# Fitting a nanobody to a winged helix-turn-helix domain

The surface this nanobody covers belongs to a bacterial winged helix-turn-helix domain-containing protein. It brings together a proline-bearing loop near the start of the target chain, a polar patch at the end of a helix, and a stretch near the C-terminus that mixes hydrophobic and positively charged side chains.

Target sequence: MPNLVFTPVPHGTVYDAKILSFCYYQAHKVSEIAEYLGVSDSTYFRKQVLENLAENQYLERSKVLRAVYYKTNPKMVRIQ

Starting nanobody: EVQLVESGGGLVQAGGSLRLSCVASGINIEDYVMAWYRQPPGNERDWVATIFETTTNYADSVKGRFTVSRDNAKNTLYLQMNSLEPEDTATYYCWDFSNDIWGQGTLVTVSS

A model of the two together, with the target as the first chain:
């Protein structure tokens, strides 16, 4: 997984860097991201962590067959 | 060659306003993540604001007082600074995060 540089995330969390690296080459479902991080797929995780990153354009949100996916926006990061 | 040139700095009294400009050449700023940083005397550079497309983000210390914007036709990034405080005294830098290019800076001095 790549080591990434990005600008400060408003209301960011300790998970931000791992999420962005994990989703850089491939979009992932919320459940896959939660499993990778070892956290619960909770309302807090979805809203305060993932939606925060997407609202600030660090993640691109998409919907495929009613599942929500996130992929790192390559314009918002650089590979170190 | 990519260049970023800041202007609009100067001496202003506390409570005043200034508008900084950053004119870019060699790139279209519309396509990139752009930011303002500032370096207070004797300190490290601190993040001020970021803009990408229509998304803007601000450091807590400036939120509600500063506004980042751009004019794509003029290829210019702006920082509108209102309700200035002595703690806002710094050299302000424009940064093209995407290409990792910095301007040379413009000095803002806020007197009490």
């Amino acid at each position: 997984m790549p080591n990434l540089v990005f600008t400060p995330v408003p209301h960011g969390t300790v998970y931000d860097a791992k999420i962005l690296s994990f989703c850089y080459y491939q979009a992932h479902k919320v459940s896959e991201i939660a499993e990778y991080l070892g956290v619960s797929d909770s309302t807090y995780f979805r809203k305060q962590v993932l939606e925060n990153l997407a609202e600030n354009q660090y993640l691109e949100r998409s919907k495929v067959l009613r599942a929500v996916y996130y992929k790192t926006n390559p314009k918002m990061v650089r590979i170190q | 060659e990519v260049q970023l040139v800041e202007s609009g700095g100067g001496l202003v009294q506390a409570g005043g306003s200034l508008r900084l400009s950053c004119v870019a050449s060699g790139i279209n700023i519309e396509d990139y993540v752009m930011a303002w940083y500032r370096q207070p005397p004797g300190n490290e550079r601190d993040w001020v604001a970021t803009i990408f497309e229509t998304t803007t983000n601000y450091a807590d210390s400036v939120k509600g007082r500063f506004t980042v914007s751009r004019d794509n036709a003029k290829n210019t990034l702006y920082l509108q600074m209102n309700s200035l405080e002595p703690e806002d005294t710094a050299t302000y830098y424009c940064w093209d995060f995407s290409n990792d290019i910095w301007g040379q800076g413009t000095l803002v001095t806020v007197s009490s």

All structures and binding effects described here are computed; none has been measured. Residues are numbered sequentially along each chain, not by an antibody numbering scheme.

In the starting model, binder F97 in CDR3 lies against target V5, F6, T7, M76, V77 and R78, and binder D100 forms a salt bridge with that arginine. From CDR2, binder F52, T55 and N57 cover the area around target N56 and Q57. Binder V33, W47 and T50 meet target M76, P8 and T7, respectively.

Each variant is built on the best design so far, called the reference, and compared with it.

## 1. What does W95->Y do?

Binder W95, in CDR3, only grazes target T7 and R78. With tyrosine there, predicted binding is essentially unchanged, and the starting design remains the reference. Y95 forms a hydrogen bond to target R78, but that gain may merely offset the loss of the larger ring.

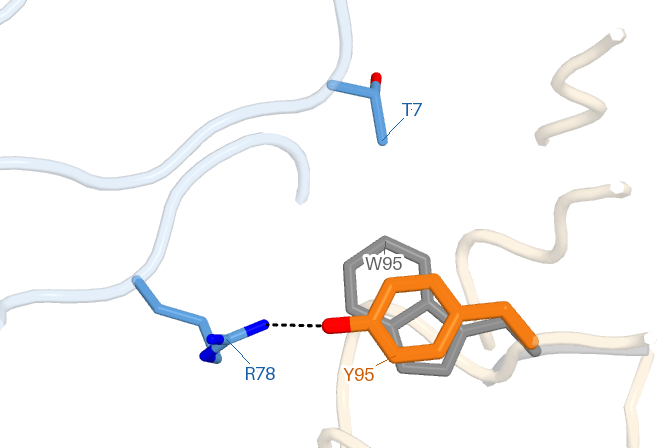
W95->Y near target T7 and R78, with the old side chain in gray, the new one in orange and target residues in blue. Throughout, dashed lines are the polar contacts of just the one model drawn; the text counts only contacts that most of the models share.

## 2. How does V33->A fare?

Binder V33, in CDR1, rests against target M76. The variant ranks far lower and is set aside.

A33 makes a backbone-to-backbone hydrogen bond with target K75. Binder Y32 also reaches K75, while binder W47 and T50 gain contacts with target T7. These additions apparently cannot replace the hydrophobic fit of valine against methionine.

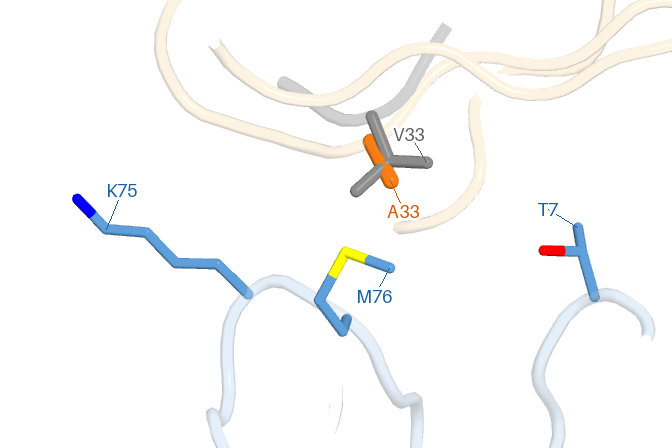
V33->A with target T7, K75 and M76.

## 3. What follows from S98->E?

Binder S98, in CDR3, has only marginal contact with target K75 and R78. Glutamate is computed to be unfavorable, so serine stays.

Despite the positive charges nearby, E98 forms no salt bridge and only brushes R78. Binder T50 and E53 gain hydrogen bonds to target T7 and Q57, respectively, while binder F97 loses its packing against T7. A possible cost is that the carboxylate sheds some water without finding a partner.

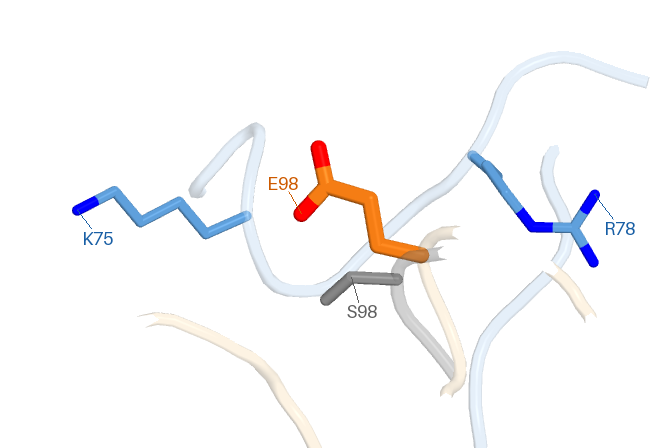
S98->E with target K75 and R78.

## 4. What do Y32->R, T56->I and S98->Q do together?

Binder Y32 in CDR1 and T56 in CDR2 have no lasting contact with the target, and S98 skims target K75 and R78. The combination is predicted to be tolerated, ranking about level with the reference, and is not adopted.

R32 and I56 also stay clear of the target, while Q98 hydrogen-bonds to the backbone of K75. Target T7 again gains a bond from binder T50 and loses contact with binder F97, so that shift alone is unlikely to explain variant 3. A level result may also hide substitutions that cancel.

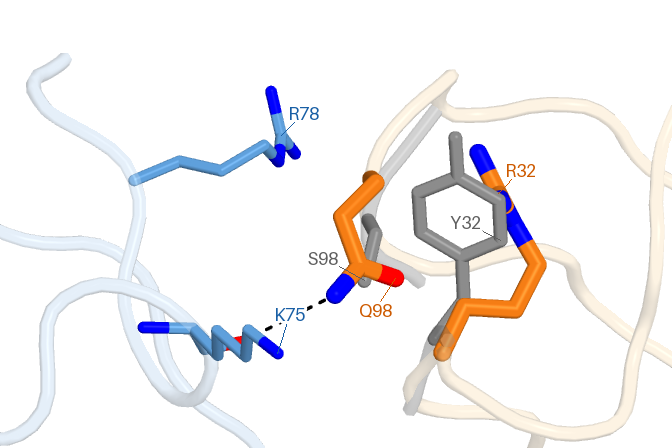
S98->Q and Y32->R with target K75 and R78.

## 5. What happens with V33->M?

This substitution again replaces the binder valine that sits against target M76. Predicted binding is sharply reduced, and valine is retained.

The model finds no reliable placement for this variant, so there are no new contacts to read. With both alanine and methionine faring badly, the site seems to need a side chain close to valine's size and branched shape.

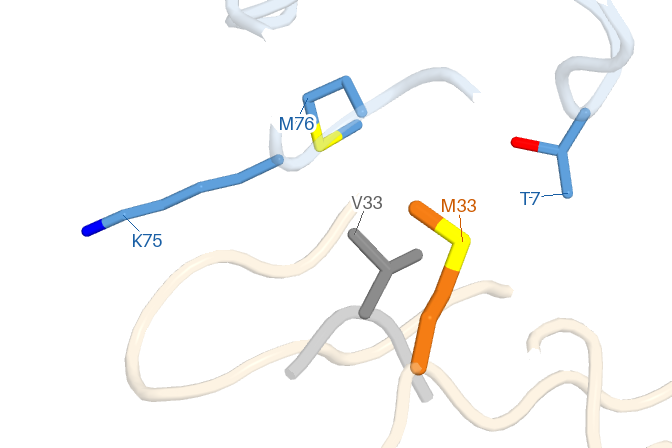
V33->M with target T7, K75 and M76.

## 6. What does T56->I do alone?

Binder T56 sits between two CDR2 residues that touch the target, but makes no steady contact itself. The variant ranks higher and becomes the reference.

I56 does not engage the target either, so contacts do not explain the gain. Isoleucine may help support the shape of CDR2. The result also suggests that the other substitutions in variant 4 masked this benefit.

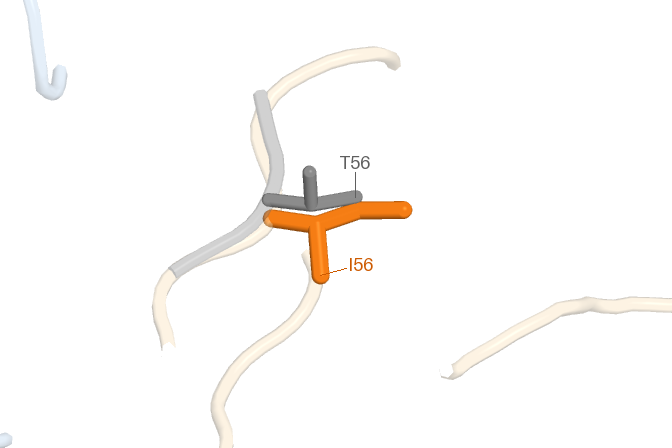
T56->I, with no target residue close enough to be drawn.

## 7. How does S98->L fare?

In the new reference, binder S98 still lies at the fringe of target K75 and R78. Leucine is predicted to be severely damaging and is not kept.

L98 only grazes R78, and the contacts do not account for so large a drop. A bulky nonpolar group may be a poor match for this charged edge of the site.

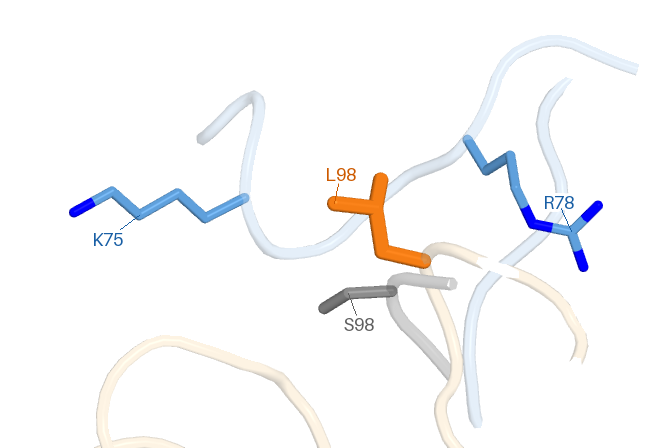
S98->L with target K75 and R78.

## 8. What follows from N57->G?

Binder N57, in CDR2, lies against target P10 and hydrogen-bonds to target N56. Removing its side chain is computed to be favorable, and G57 joins I56 in the reference.

Glycine gives up the hydrogen bond and keeps only a light touch on P10. However, binder W47 now packs against P10, and binder T50 hydrogen-bonds to target T7. The freed space probably lets these neighbors settle onto the target loop.

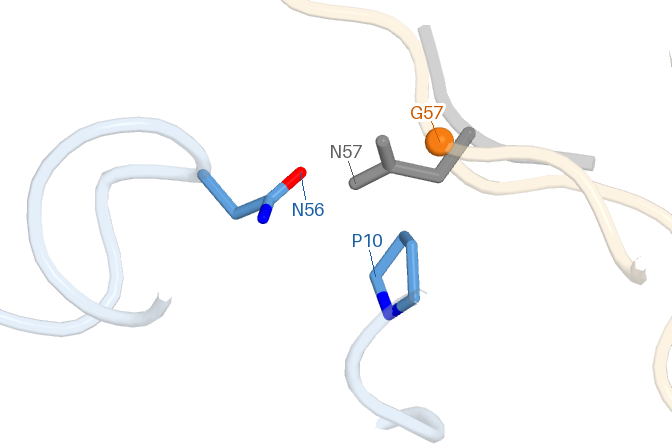
N57->G with target P10 and N56.

## 9. What do E30->R, F52->T and E53->R do together?

Binder F52 packs against target Q57, K75 and M76 and makes a backbone hydrogen bond to Q57. Binder E53 just reaches Q57, while E30, in CDR1, has no stable contact. The variant ranks far below the reference and is discarded.

No dependable bound arrangement emerges. Losing the aromatic ring is a plausible cause, as is adding positive charge to a binder facing lysine and arginine, but the effects cannot be separated.

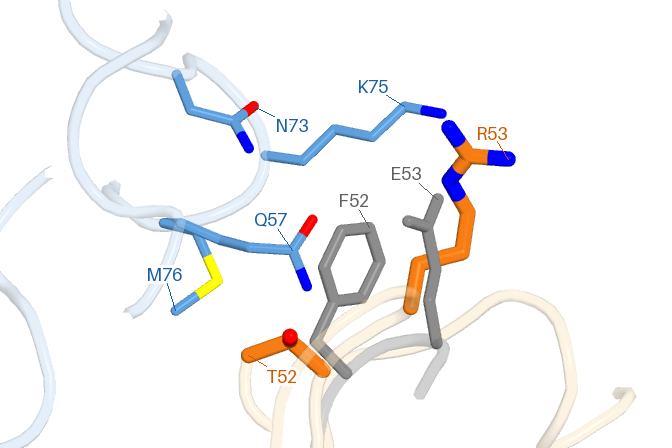
F52->T and E53->R, laid onto the reference pose, with target Q57, N73, K75 and M76.

## 10. What happens with S98->N?

Binder S98 now has only a glancing contact with target R78. Predicted binding is about unchanged with asparagine, so the reference stands.

N98 hydrogen-bonds to the backbone of target K75, and binder D31 gains a backbone hydrogen bond to the same lysine. Binder F97, meanwhile, slips off target T7. A neutral amide seems to suit this edge better than glutamate or leucine, although the added bonds bring no net gain.

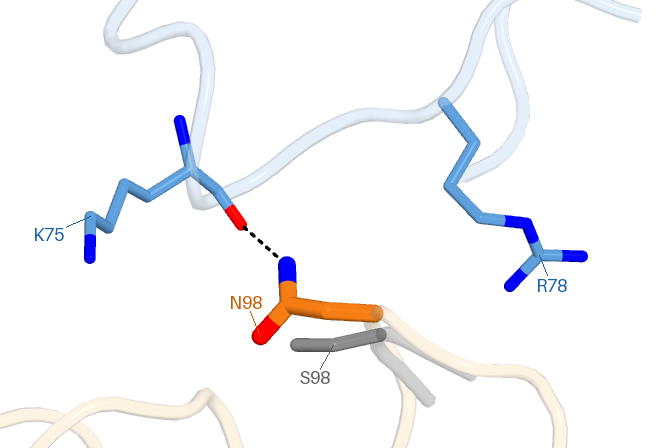
S98->N with target K75 and R78.

## 11. What does T55->L do?

Binder T55, in CDR2, nestles against target N56 and Q57 and hydrogen-bonds to Q57. The substitution is computed to be strongly unfavorable, and threonine remains.

L55 still touches target N56 but loses both the packing and the bond with Q57. Leucine is larger and has no hydroxyl, which likely makes it a poor partner for these amide side chains.

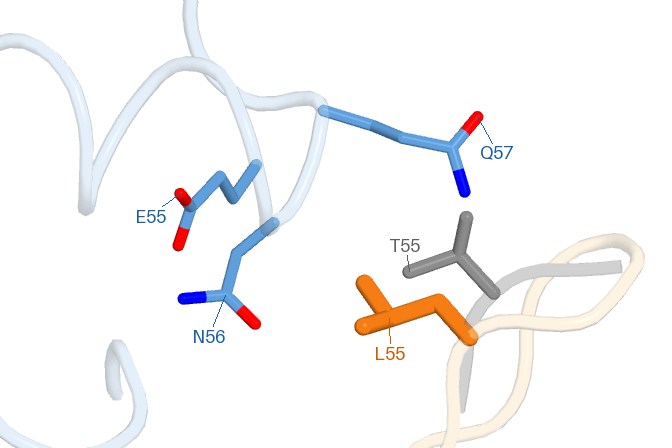
T55->L with target E55, N56 and Q57.

## 12. How do F52->L, F97->V and D100->K fare together?

Binder F52 covers target Q57, K75 and M76. Binder F97 spans target V5 to T7 and M76 to R78, and binder D100 pairs with R78. Predicted binding is greatly reduced, and none of the substitutions is carried forward.

The model cannot place this variant with confidence. Smaller side chains probably leave gaps where the rings sat, and lysine could repel R78, but no single change can be blamed.

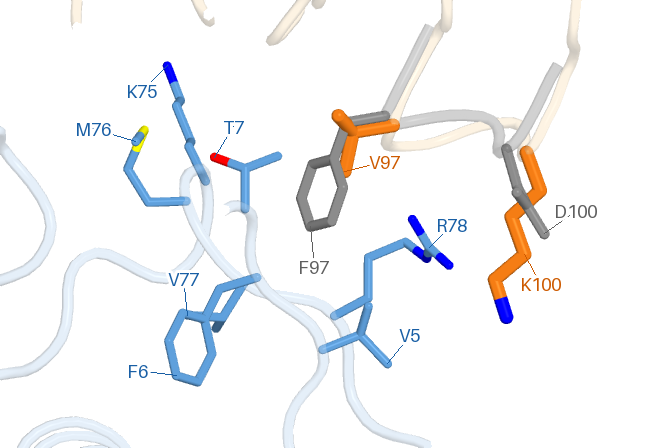
F97->V and D100->K, laid onto the reference pose, with target V5 to T7 and K75 to R78.

## 13. What follows from F52->Y, W95->Y and S98->N?

Binder F52 rests on target Q57, K75 and M76. Binder W95 lightly meets target T7 and R78, and binder S98 grazes R78. The combination is predicted to be advantageous and becomes the reference.

Y52 preserves the phenylalanine's packing and its backbone hydrogen bond to Q57. Y95 hydrogen-bonds to R78, N98 bonds to the backbone of K75, and binder D31 adds a backbone hydrogen bond to K75.

W95->Y and S98->N each make little difference alone, and F52->Y is not tested alone. The gain belongs to the set, perhaps because it adds polar contacts while keeping the aromatic packing.

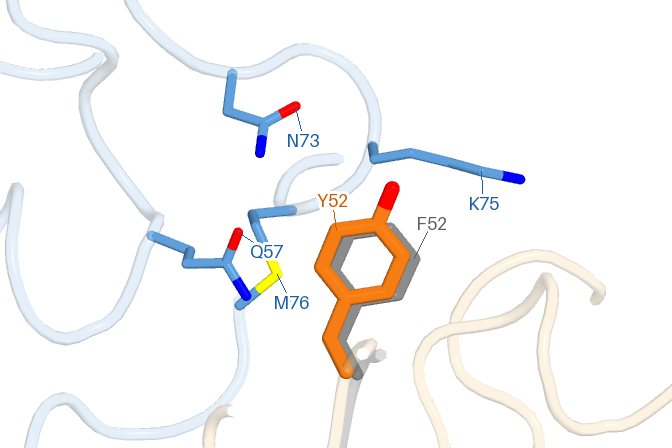
F52->Y with target Q57, N73, K75 and M76.

## 14. What do E53->S, Y58->D and F97->L do together?

In CDR2, binder E53 and Y58 make faint contact with target Q57 and P10, respectively. Binder F97 bridges target V5 to T7 and M76 to R78. This variant ranks much lower, leaving the reference in place.

S53 still skims Q57, and D58 has no steady contact. L97 keeps target V5, F6 and V77 and the backbone hydrogen bond to R78, but no longer packs against T7, M76 or R78. Binder W47 also loses its packing with P10, and binder Y52 with Q57. The missing ring at position 97 is a likely contributor, though it is not isolated here.

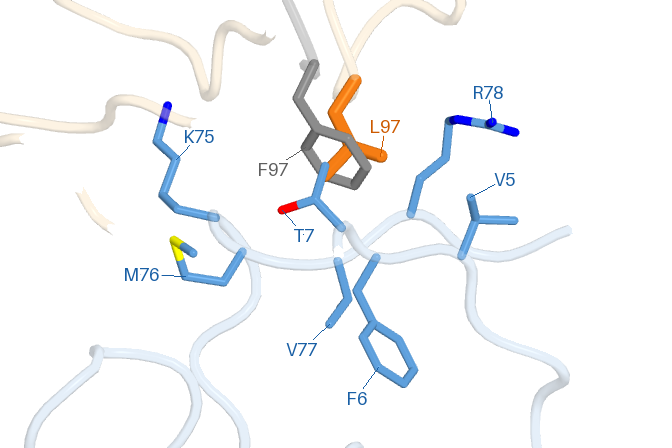
F97->L with target V5 to T7 and K75 to R78.

## 15. What happens with T50->S, Y52->N and E53->S?

All of these lie in the binder's CDR2. T50 hydrogen-bonds to target T7, Y52 lies across target Q57, K75 and M76, and E53 brushes Q57. The set is predicted to be highly damaging and is dropped.

No trustworthy model of the complex results. As in variants 9 and 12, the ring at position 52 is gone, which suggests that it matters, although other substitutions accompany its loss every time.

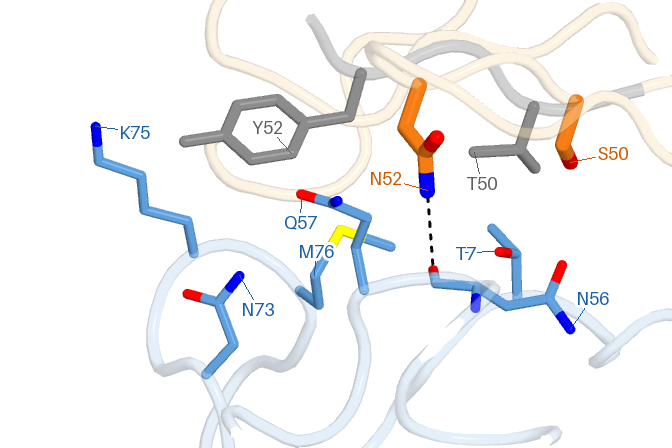
Y52->N and T50->S, laid onto the reference pose, with target T7, N56, Q57, N73, K75 and M76.

## 16. How does G57->Y fare?

Binder G57 makes only slight contact with target P10. Tyrosine is computed to be very unfavorable, so glycine is kept.

Y57 hydrogen-bonds to target T7 and Y58 and packs against target P10, N56 and Y58, but binder W47 loses its hold on P10. The ring may crowd the space that glycine opens, undoing the fit of its neighbors despite its own new contacts.

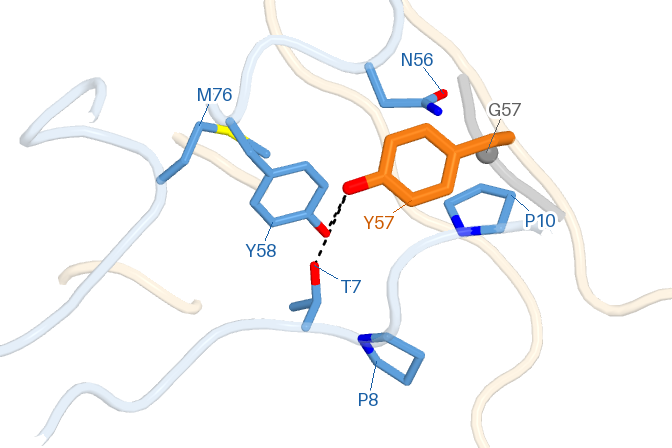
G57->Y with target T7, P8, P10, N56, Y58 and M76.

## The resulting design

The best design overall is variant 13, which carries F52->Y, T56->I, N57->G, W95->Y and S98->N. It ranks far higher than the starting nanobody, and its interface is predicted with confidence.

Final sequence: EVQLVESGGGLVQAGGSLRLSCVASGINIEDYVMAWYRQPPGNERDWVATIYETTIGYADSVKGRFTVSRDNAKNTLYLQMNSLEPEDTATYYCYDFNNDIWGQGTLVTVSS

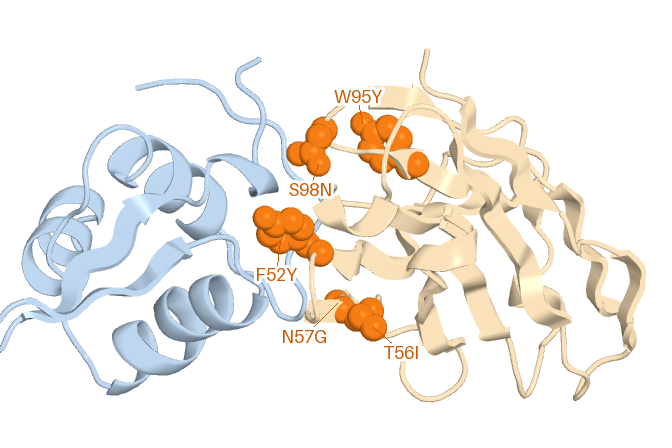
The final complex, with the target in pale blue, the binder in pale orange and side chains that differ from the start as orange spheres.

## What this target wants from a binder

The predictions favor an interface built around aromatic rings: phenylalanine at binder position 97, bridging target V5 to T7 and M76 to R78, and tyrosine or phenylalanine at 52, across target Q57, K75 and M76. The evidence for both comes from contacts and combined substitutions. Single substitutions support valine at 33 against target M76, threonine at 55 beside target Q57, and glycine at 57, which appears to let framework W47 cover target P10 as well as P8. Isoleucine at 56 is favored without touching the target.

Around this core, the best model places polar partners: binder T50 for target T7, binder Y95 and D100 for target R78, and binder N98 and the D31 backbone for target K75.

The predictions argue against shrinking or lengthening binder residue 33, leucine at 55, a bulky ring at 57, leucine or glutamate at 98, and combinations that remove the ring at 52 or 97. They favor keeping the close fit of the core, whose loss extra hydrogen bonds do not appear to repay.